Side-chain replacements in a minibinder for a YtkA-like domain

The target is a YtkA-like domain-containing protein from Gemmatimonadota, and the sequence here may be just one domain of it. Its site consists mostly of β-strands, with a few loop residues, and mixes charged, polar and nonpolar side chains.

Target sequence: MISLRHTALLMLSLASAGCGKNPKALDVRLWSDNYTFRVTVDPMPPRAMEQTPYRIVVLDKKSGQPIETGEGRIFATSKDGANTNDGFKKEKELGTYSGRLFFATTGDWAMAIQFRREKNQRMPLERVDWIQGVRPESEPGS

Starting binder, with three helices and 67 residues: SRAELRQKAEAYVFREGGDSLSFAELEALARRLLEAAERDPEARERFERLFEESDREHQERVFGRPR

Here is the predicted structure of the unmutated complex.
């Protein structure tokens, strides 16, 4: 019965620039009834007015096994009504899916993922929500 | 703004469509809503109000307090 109140931004441990693969240090972790989601975004936090790749690893909550056969979608809505969403594409890594979002404005966005373990309309969808801060777009040159 | 309307329709349909439809069927429904909105300004206004209401509920779920 783990409350999800403590999952908002669990750890932004430092990330050294250029370390090989160290994706675990920068993920957001979310739990639904049956799934664990580990979400990374690059850059973190994302900038407005850029295509922003999200990577989502989905595990069965009880067994810890990666789920290879699911379908899902990621959504973001800003307080001023901007929207961006994308369907998950399966990546080659175990339990790993991707999506690309475009944040039109800065500030805090309401995020959601919907997911089910199999592409079967009778399989229940589960949803997790979180907050994503978005930085201003990069300034050209200086 | 067609891209913005499409994204709102997709968000609406996936949030409100529930478990009874496949993702492909939900995507098709979103396309049909968009096409109807393009052909009929009154339908567009009704759909935009529904989309805005659904977005507001999502915002309240994430940022607001439950009652």
């Amino acid at each position: 019965m783990i409350s999800l109140r403590h999952t908002a931004l669990l750890m932004l441990s430092l990330a050294s620039a250029g370390c090989g693969k160290n994706p675990k240090a920068l993920d957001v972790r979310l739990w639904s009834d049956n799934y664990t989601f580990r979400v990374t975004v690059d850059p973190m936090p994302p900038r407005a007015m850029e295509q922003t790749p999200y990577r989502i690893v989905v595990l069965d909550k009880k067994s810890g096994q990666p789920i290879e056969t699911g379908e899902g979608r990621i959504f973001a809505t800003s307080k001023d009504g901007a929207n961006t969403n994308d369907g998950f594409k399966k990546e080659k890594e175990l339990g790993t899916y991707s999506g690309r979002l475009f944040f039109a404005t800065t500030g805090d966005w309401a995020m959601a993922i919907q997911f089910r373990r199999e592409k079967n309309q009778r399989m229940p969808l589960e949803r997790v929500d979180w907050i994503q801060g978005v930085r201003p777009e990069s300034e050209p040159g200086s | 703004s067609r891209a913005e309307l499409r994204q709102k329709a997709e968000a609406y349909v996936f949030r409100e469509g529930g478990d009874s439809l496949s993702f492909a069927e939900l995507e098709a429904l979103a396309r049909r809503l968009l096409e109807a909105a393009e052909r009929d300004p009154e339908a567009r206004e009704r759909f935009e109000r529904l989309f805005e209401e659904s977005d507001r509920e999502h915002q309240e779920r994430v940022f607001g307090r439950p009652r």

All structures and binding outcomes here come from computation, and none has been measured. Each mutant carries one replacement in the current lead, initially the starting binder, and is compared with that lead.

1. Binder Phe14, in helix 1, rests against target Arg73 and Phe75, and its backbone hydrogen-bonds to Gln114. True or false: F14P is predicted to improve binding? False, it falls far behind. The mutant cannot be placed on the target with confidence. Proline removes the aromatic ring and lacks the amide hydrogen a helix needs, so both packing and helix shape may suffer.

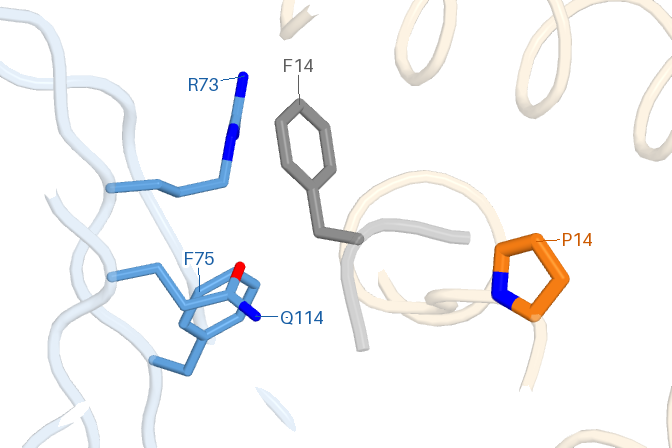
F14P laid onto the earlier design's pose, with the old side chain gray, the new one orange and target Arg73, Phe75 and Gln114 blue. The close-ups each come from a single predicted structure, whose polar contacts are dashed; the discussion ignores those that don't recur across predictions.

2. Binder Gln59, in helix 3, hydrogen-bonds to the backbone of target Thr77 and Ser78 and lies against Thr77 and Lys79. Does Q59I weaken or strengthen the predicted grip? It strengthens it greatly, and the mutant becomes the current lead. Ile59 gives up the hydrogen bonds but packs against all three residues, suggesting that their nonpolar portions suit a hydrocarbon partner. Binder Lys8 and Arg15 also gain hydrogen bonds, to the target's Gly81 backbone and Thr77 respectively.

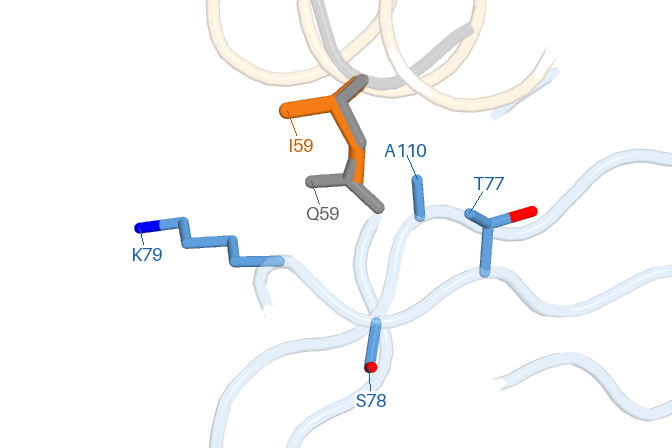
Q59I beside target Thr77, Ser78, Lys79 and Ala110.

3. Binder Arg15, in helix 1, now hydrogen-bonds to target Thr77. Is R15S beneficial, detrimental or neutral for modelled binding? Detrimental. Ser15 only grazes target Phe75 and Arg127, and binder Phe14 loses its packing against Phe75. Serine can form hydrogen bonds, but it is probably too short to reach Thr77.

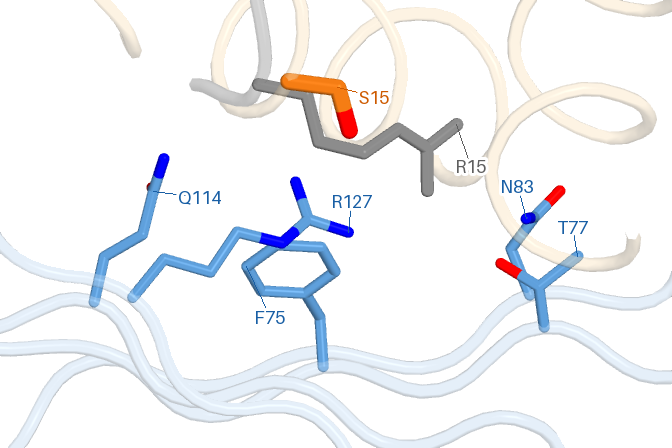
R15S with target Phe75, Thr77, Asn83, Gln114 and Arg127.

4. Binder Asp55, in helix 3, touches target Thr77 and hydrogen-bonds to Asn83. Is D55K expected to increase affinity? No, a large decrease is expected. Lys55 lies against Thr77 and Gly81 without bonding to Asn83, and binder Gln7 and Lys8 lose contacts with Asn83 and Gly81 respectively. A long, positive side chain seems to disrupt a polar cluster that accommodates the short acid.

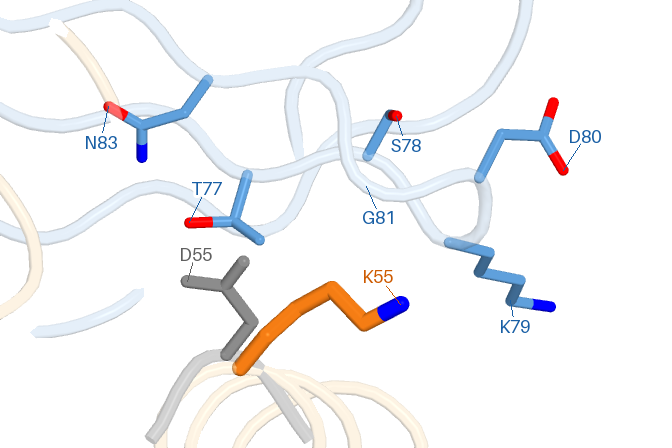
D55K near target Thr77, Lys79, Gly81 and Asn83.

5. Binder Glu10, in helix 1, forms a salt bridge with target Arg73. With E10A, is predicted binding tightened or loosened? Loosened. Ala10 hardly reaches Arg73 or Asn85. Alanine suits a helix but has no charge, and the contacts gained elsewhere apparently fail to repay the missing salt bridge.

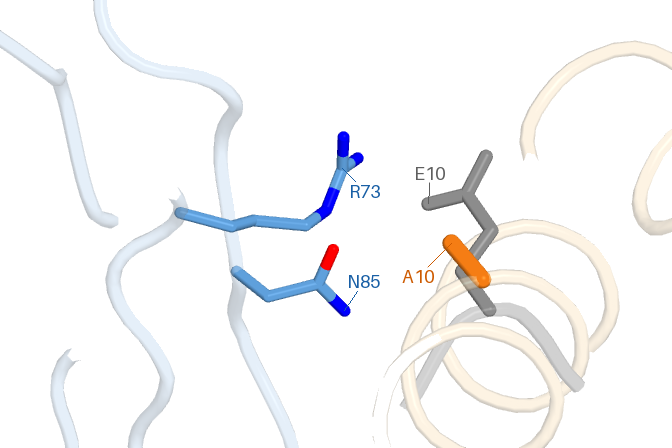
E10A with target Arg73 and Asn85.

6. Binder Phe14 still packs against target Arg73 and Phe75. True or false: F14E would outperform the current lead in predicted binding? False, it would do far worse. No reliable binding arrangement emerges. Glutamate could in principle pair with Arg73 and fits helices much better than proline, so losing the broad nonpolar ring is the likelier problem.

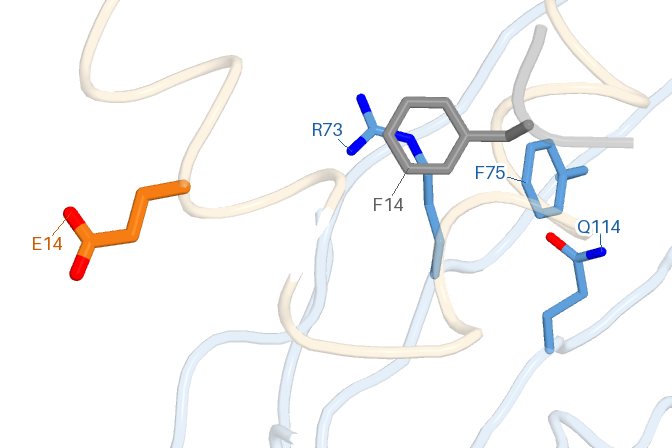
F14E laid onto the earlier design's pose, beside target Arg73, Phe75 and Gln114.

7. Binder Glu25, in helix 2, just brushes Gln121 in a target loop. Would E25D weaken or strengthen the computed grip? Neither, it is essentially unchanged, and the current lead stays. Asp25 has no lasting contact with the target. Shortening a peripheral acid while keeping its charge probably costs little because it contributes little.

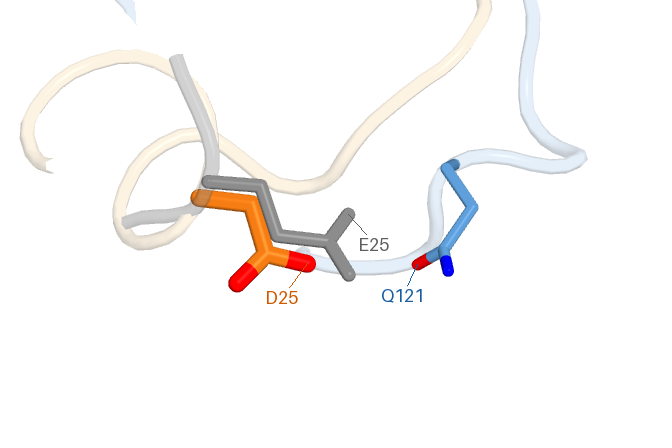
E25D and target Gln121.

8. Binder Ser20, in the loop between helices 1 and 2, makes only glancing contact with target Gln121. Which word fits the predicted effect of S20V: beneficial, detrimental or neutral? Beneficial, and this mutant becomes the current lead, with Ile59 retained. Val20 is just as marginal to the interface, although binder Gln7 gains packing against target Thr84. Branched valine might restrain the loop, but the contacts do not really explain the gain.

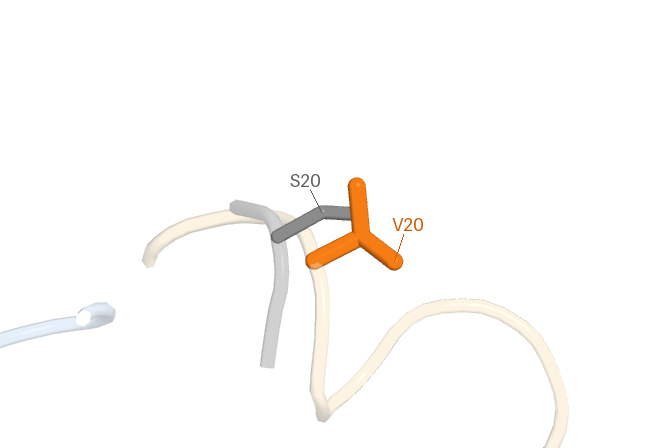
S20V, with no target residue close enough to be drawn.

9. Binder Leu21, in the same loop, skims target Arg116 and Gln121. Is L21M expected to raise affinity? No, little change is expected, and the current lead keeps leucine. Met21 hydrogen-bonds to Arg116 through its backbone, which needs no particular side chain. These two similarly sized nonpolar residues appear interchangeable here.

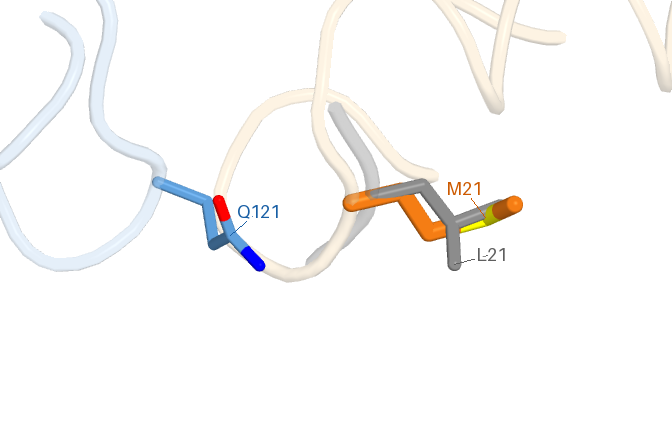
L21M and target Gln121.

10. In the current lead, binder Glu10 both pairs with target Arg73 and hydrogen-bonds to Asn85. Does E10Y tighten or loosen modelled binding? It loosens it greatly. Tyr10 lies against Arg73 but keeps neither polar interaction, while binder Gln7 and Lys8 lose their packing on target Asn83. Taken with alanine, this suggests that the negative charge matters, and the ring's bulk may do further harm by shifting helix 1.

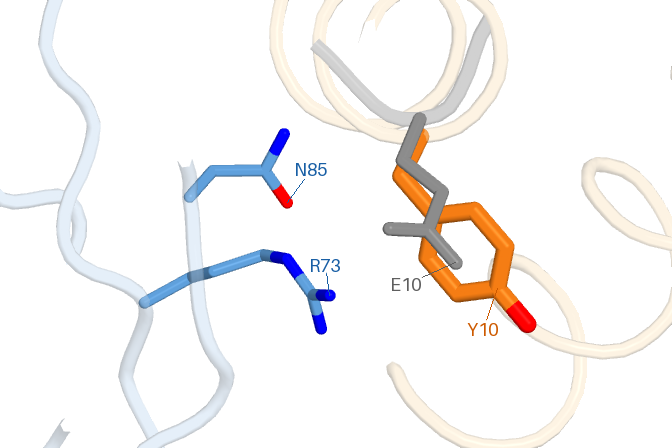
E10Y with target Arg73 and Asn85.

11. Binder Phe63, in helix 3, nestles among target Lys79, Asp108, Trp109, Ala110 and Ile131. True or false: F63W is predicted to bind better than the current lead? False, it underperforms. Trp63 touches the same residues, so the contacts leave the drop unexplained. The larger ring system may simply fit this patch less comfortably.

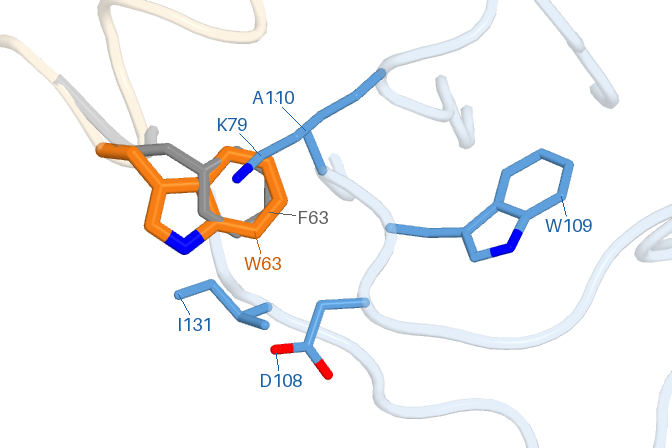
F63W among target Lys79, Asp108, Trp109, Ala110 and Ile131.

12. Binder Gly18, in the loop after helix 1, hydrogen-bonds through its backbone to target Arg116. Does G18W weaken or strengthen the predicted grip? It weakens it sharply. Trp18 reaches target Gln114 and Leu125, but the bond to Arg116 disappears. Glycine allows backbone angles and close approaches that bulky residues resist, and the loop may depend on that freedom.

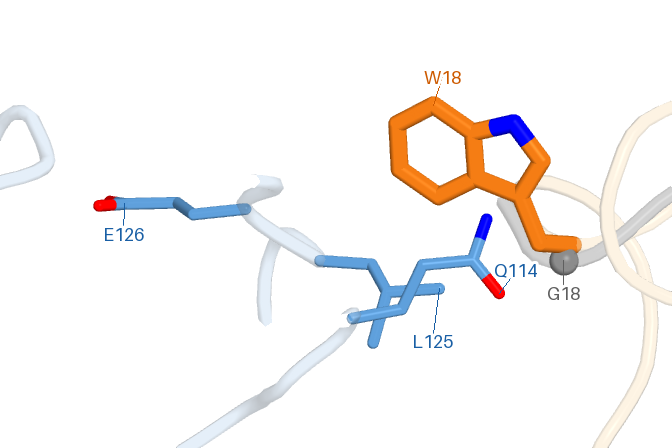
G18W near target Gln114, Leu125 and Glu126.

13. Binder Phe14 covers target Arg73 and Phe75, with its backbone bonded to Gln114. Is F14I beneficial, detrimental or neutral for computed binding? Strongly detrimental. Ile14 keeps those contacts and adds Asn85, yet binder Gln7 loses its packing on target Thr84 and its backbone-mediated bonds with Asn85. All three replacements of Phe14 remove the flat ring, so its shape probably matters beyond being hydrophobic.

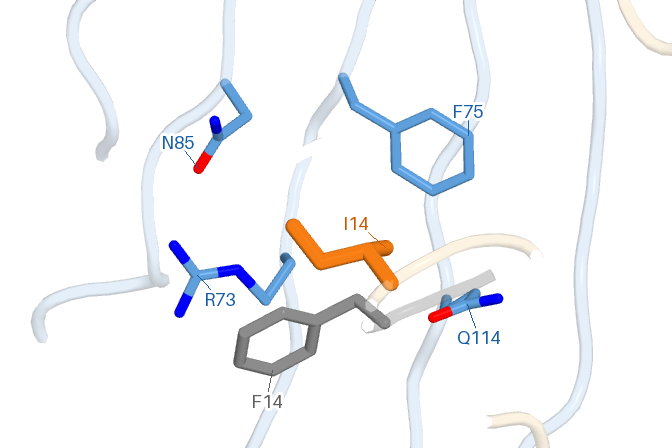
F14I with target Arg73, Phe75, Asn85 and Gln114.

14. Binder Ala11, within helix 1, lightly touches target Phe75, Asn83 and Asn85. Is A11P expected to increase affinity? No, a steep decrease is expected. The mutant's position on the target becomes uncertain. Proline probably distorts the helix that presents binder Gln7, Glu10 and Phe14, which would explain so large a cost at a lightly engaged position.

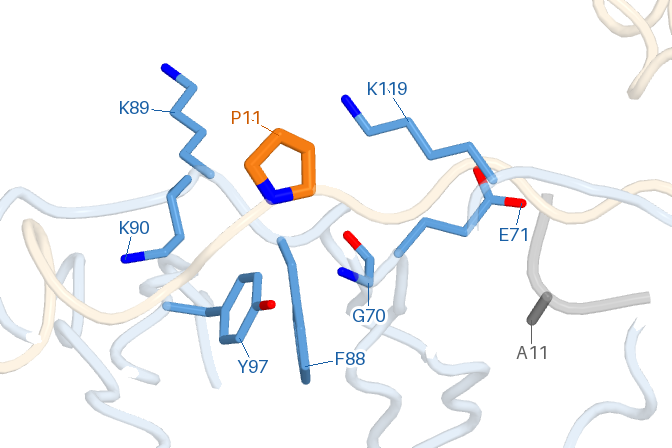
A11P laid onto the earlier design's pose, with target residues including Glu71, Phe88, Lys89 and Tyr97.

15. Binder Val62, in helix 3, sits against target Ala110, Asp129 and Ile131. With V62H, is predicted binding tighter or looser? Much looser. His62 gains a hydrogen bond to Asp129 but no longer packs on Ile131, and binder Gln7 and Lys8 lose contacts around target Asn83. The larger, polar ring seems a poor exchange for a compact hydrophobic fit.

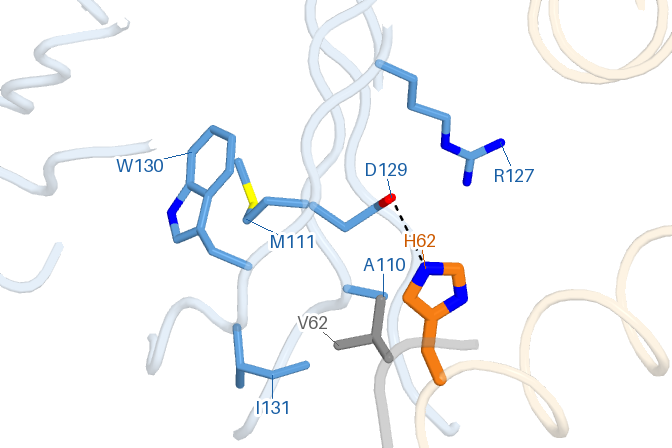
V62H beside target Ala110, Met111, Asp129 and Ile131.

16. Binder Phe23, in helix 2, packs against target Glu71, Gly72, Arg116 and Leu125. True or false: F23E would beat the current lead in modelled binding? False, it would trail far behind. Glu23 makes no persistent target contact, and binder Gln7 loses its hydrogen bonds with target Asn85. The acid probably cannot replace the ring's broad packing, and it may also be repelled by Glu71.

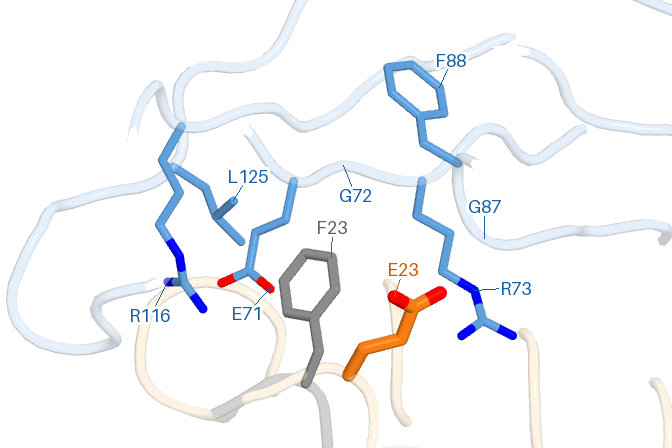
F23E near target Glu71, Gly72, Arg116 and Leu125.

The best design overall combines Q59I and S20V. It is predicted to bind far better than the starting binder, and its interface is modelled with confidence.

Final sequence: SRAELRQKAEAYVFREGGDVLSFAELEALARRLLEAAERDPEARERFERLFEESDREHIERVFGRPR

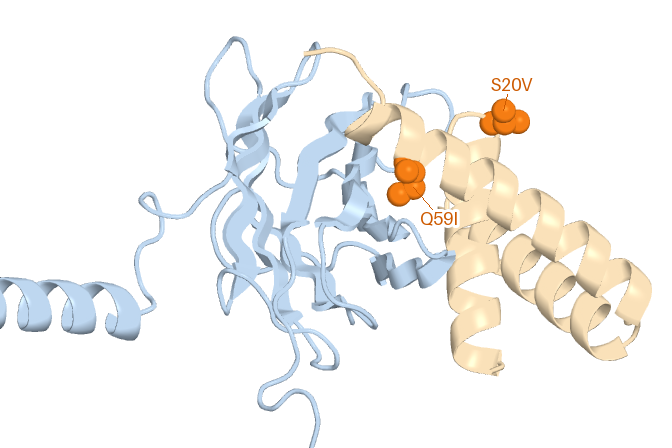
The whole final complex, with the target pale blue, the binder pale orange and the side chains that differ from the start as orange spheres.

For this target, the predictions favor closely fitted nonpolar side chains on all three binder helices. Phe14 supplies a flat ring against target Arg73 and Phe75, and Phe23 another against Glu71, Gly72, Arg116 and Leu125. In helix 3, Ile59 suits target Thr77 and Lys79, while compact Val62 and Phe63 cover the patch around Ala110 and Ile131.

Among the binder's polar positions, they favor an acid at 10 for target Arg73, a long hydrogen-bond donor at 15 for Thr77 and a short acid at 55 for Asn83. Binder Gln7, Lys8, Glu27, His58 and Arg61 add polar contacts, though no mutant tests them directly. The loop does best with glycine at 18 and valine at 20, and positions 21 and 25 tolerate the conservative replacements tried.

The predictions argue against proline within helix 1, acids in place of Phe14 or Phe23, lysine at 55, and extra bulk at binder positions 10, 18, 62 and 63. A new contact deserves caution when it comes at the cost of an existing fit.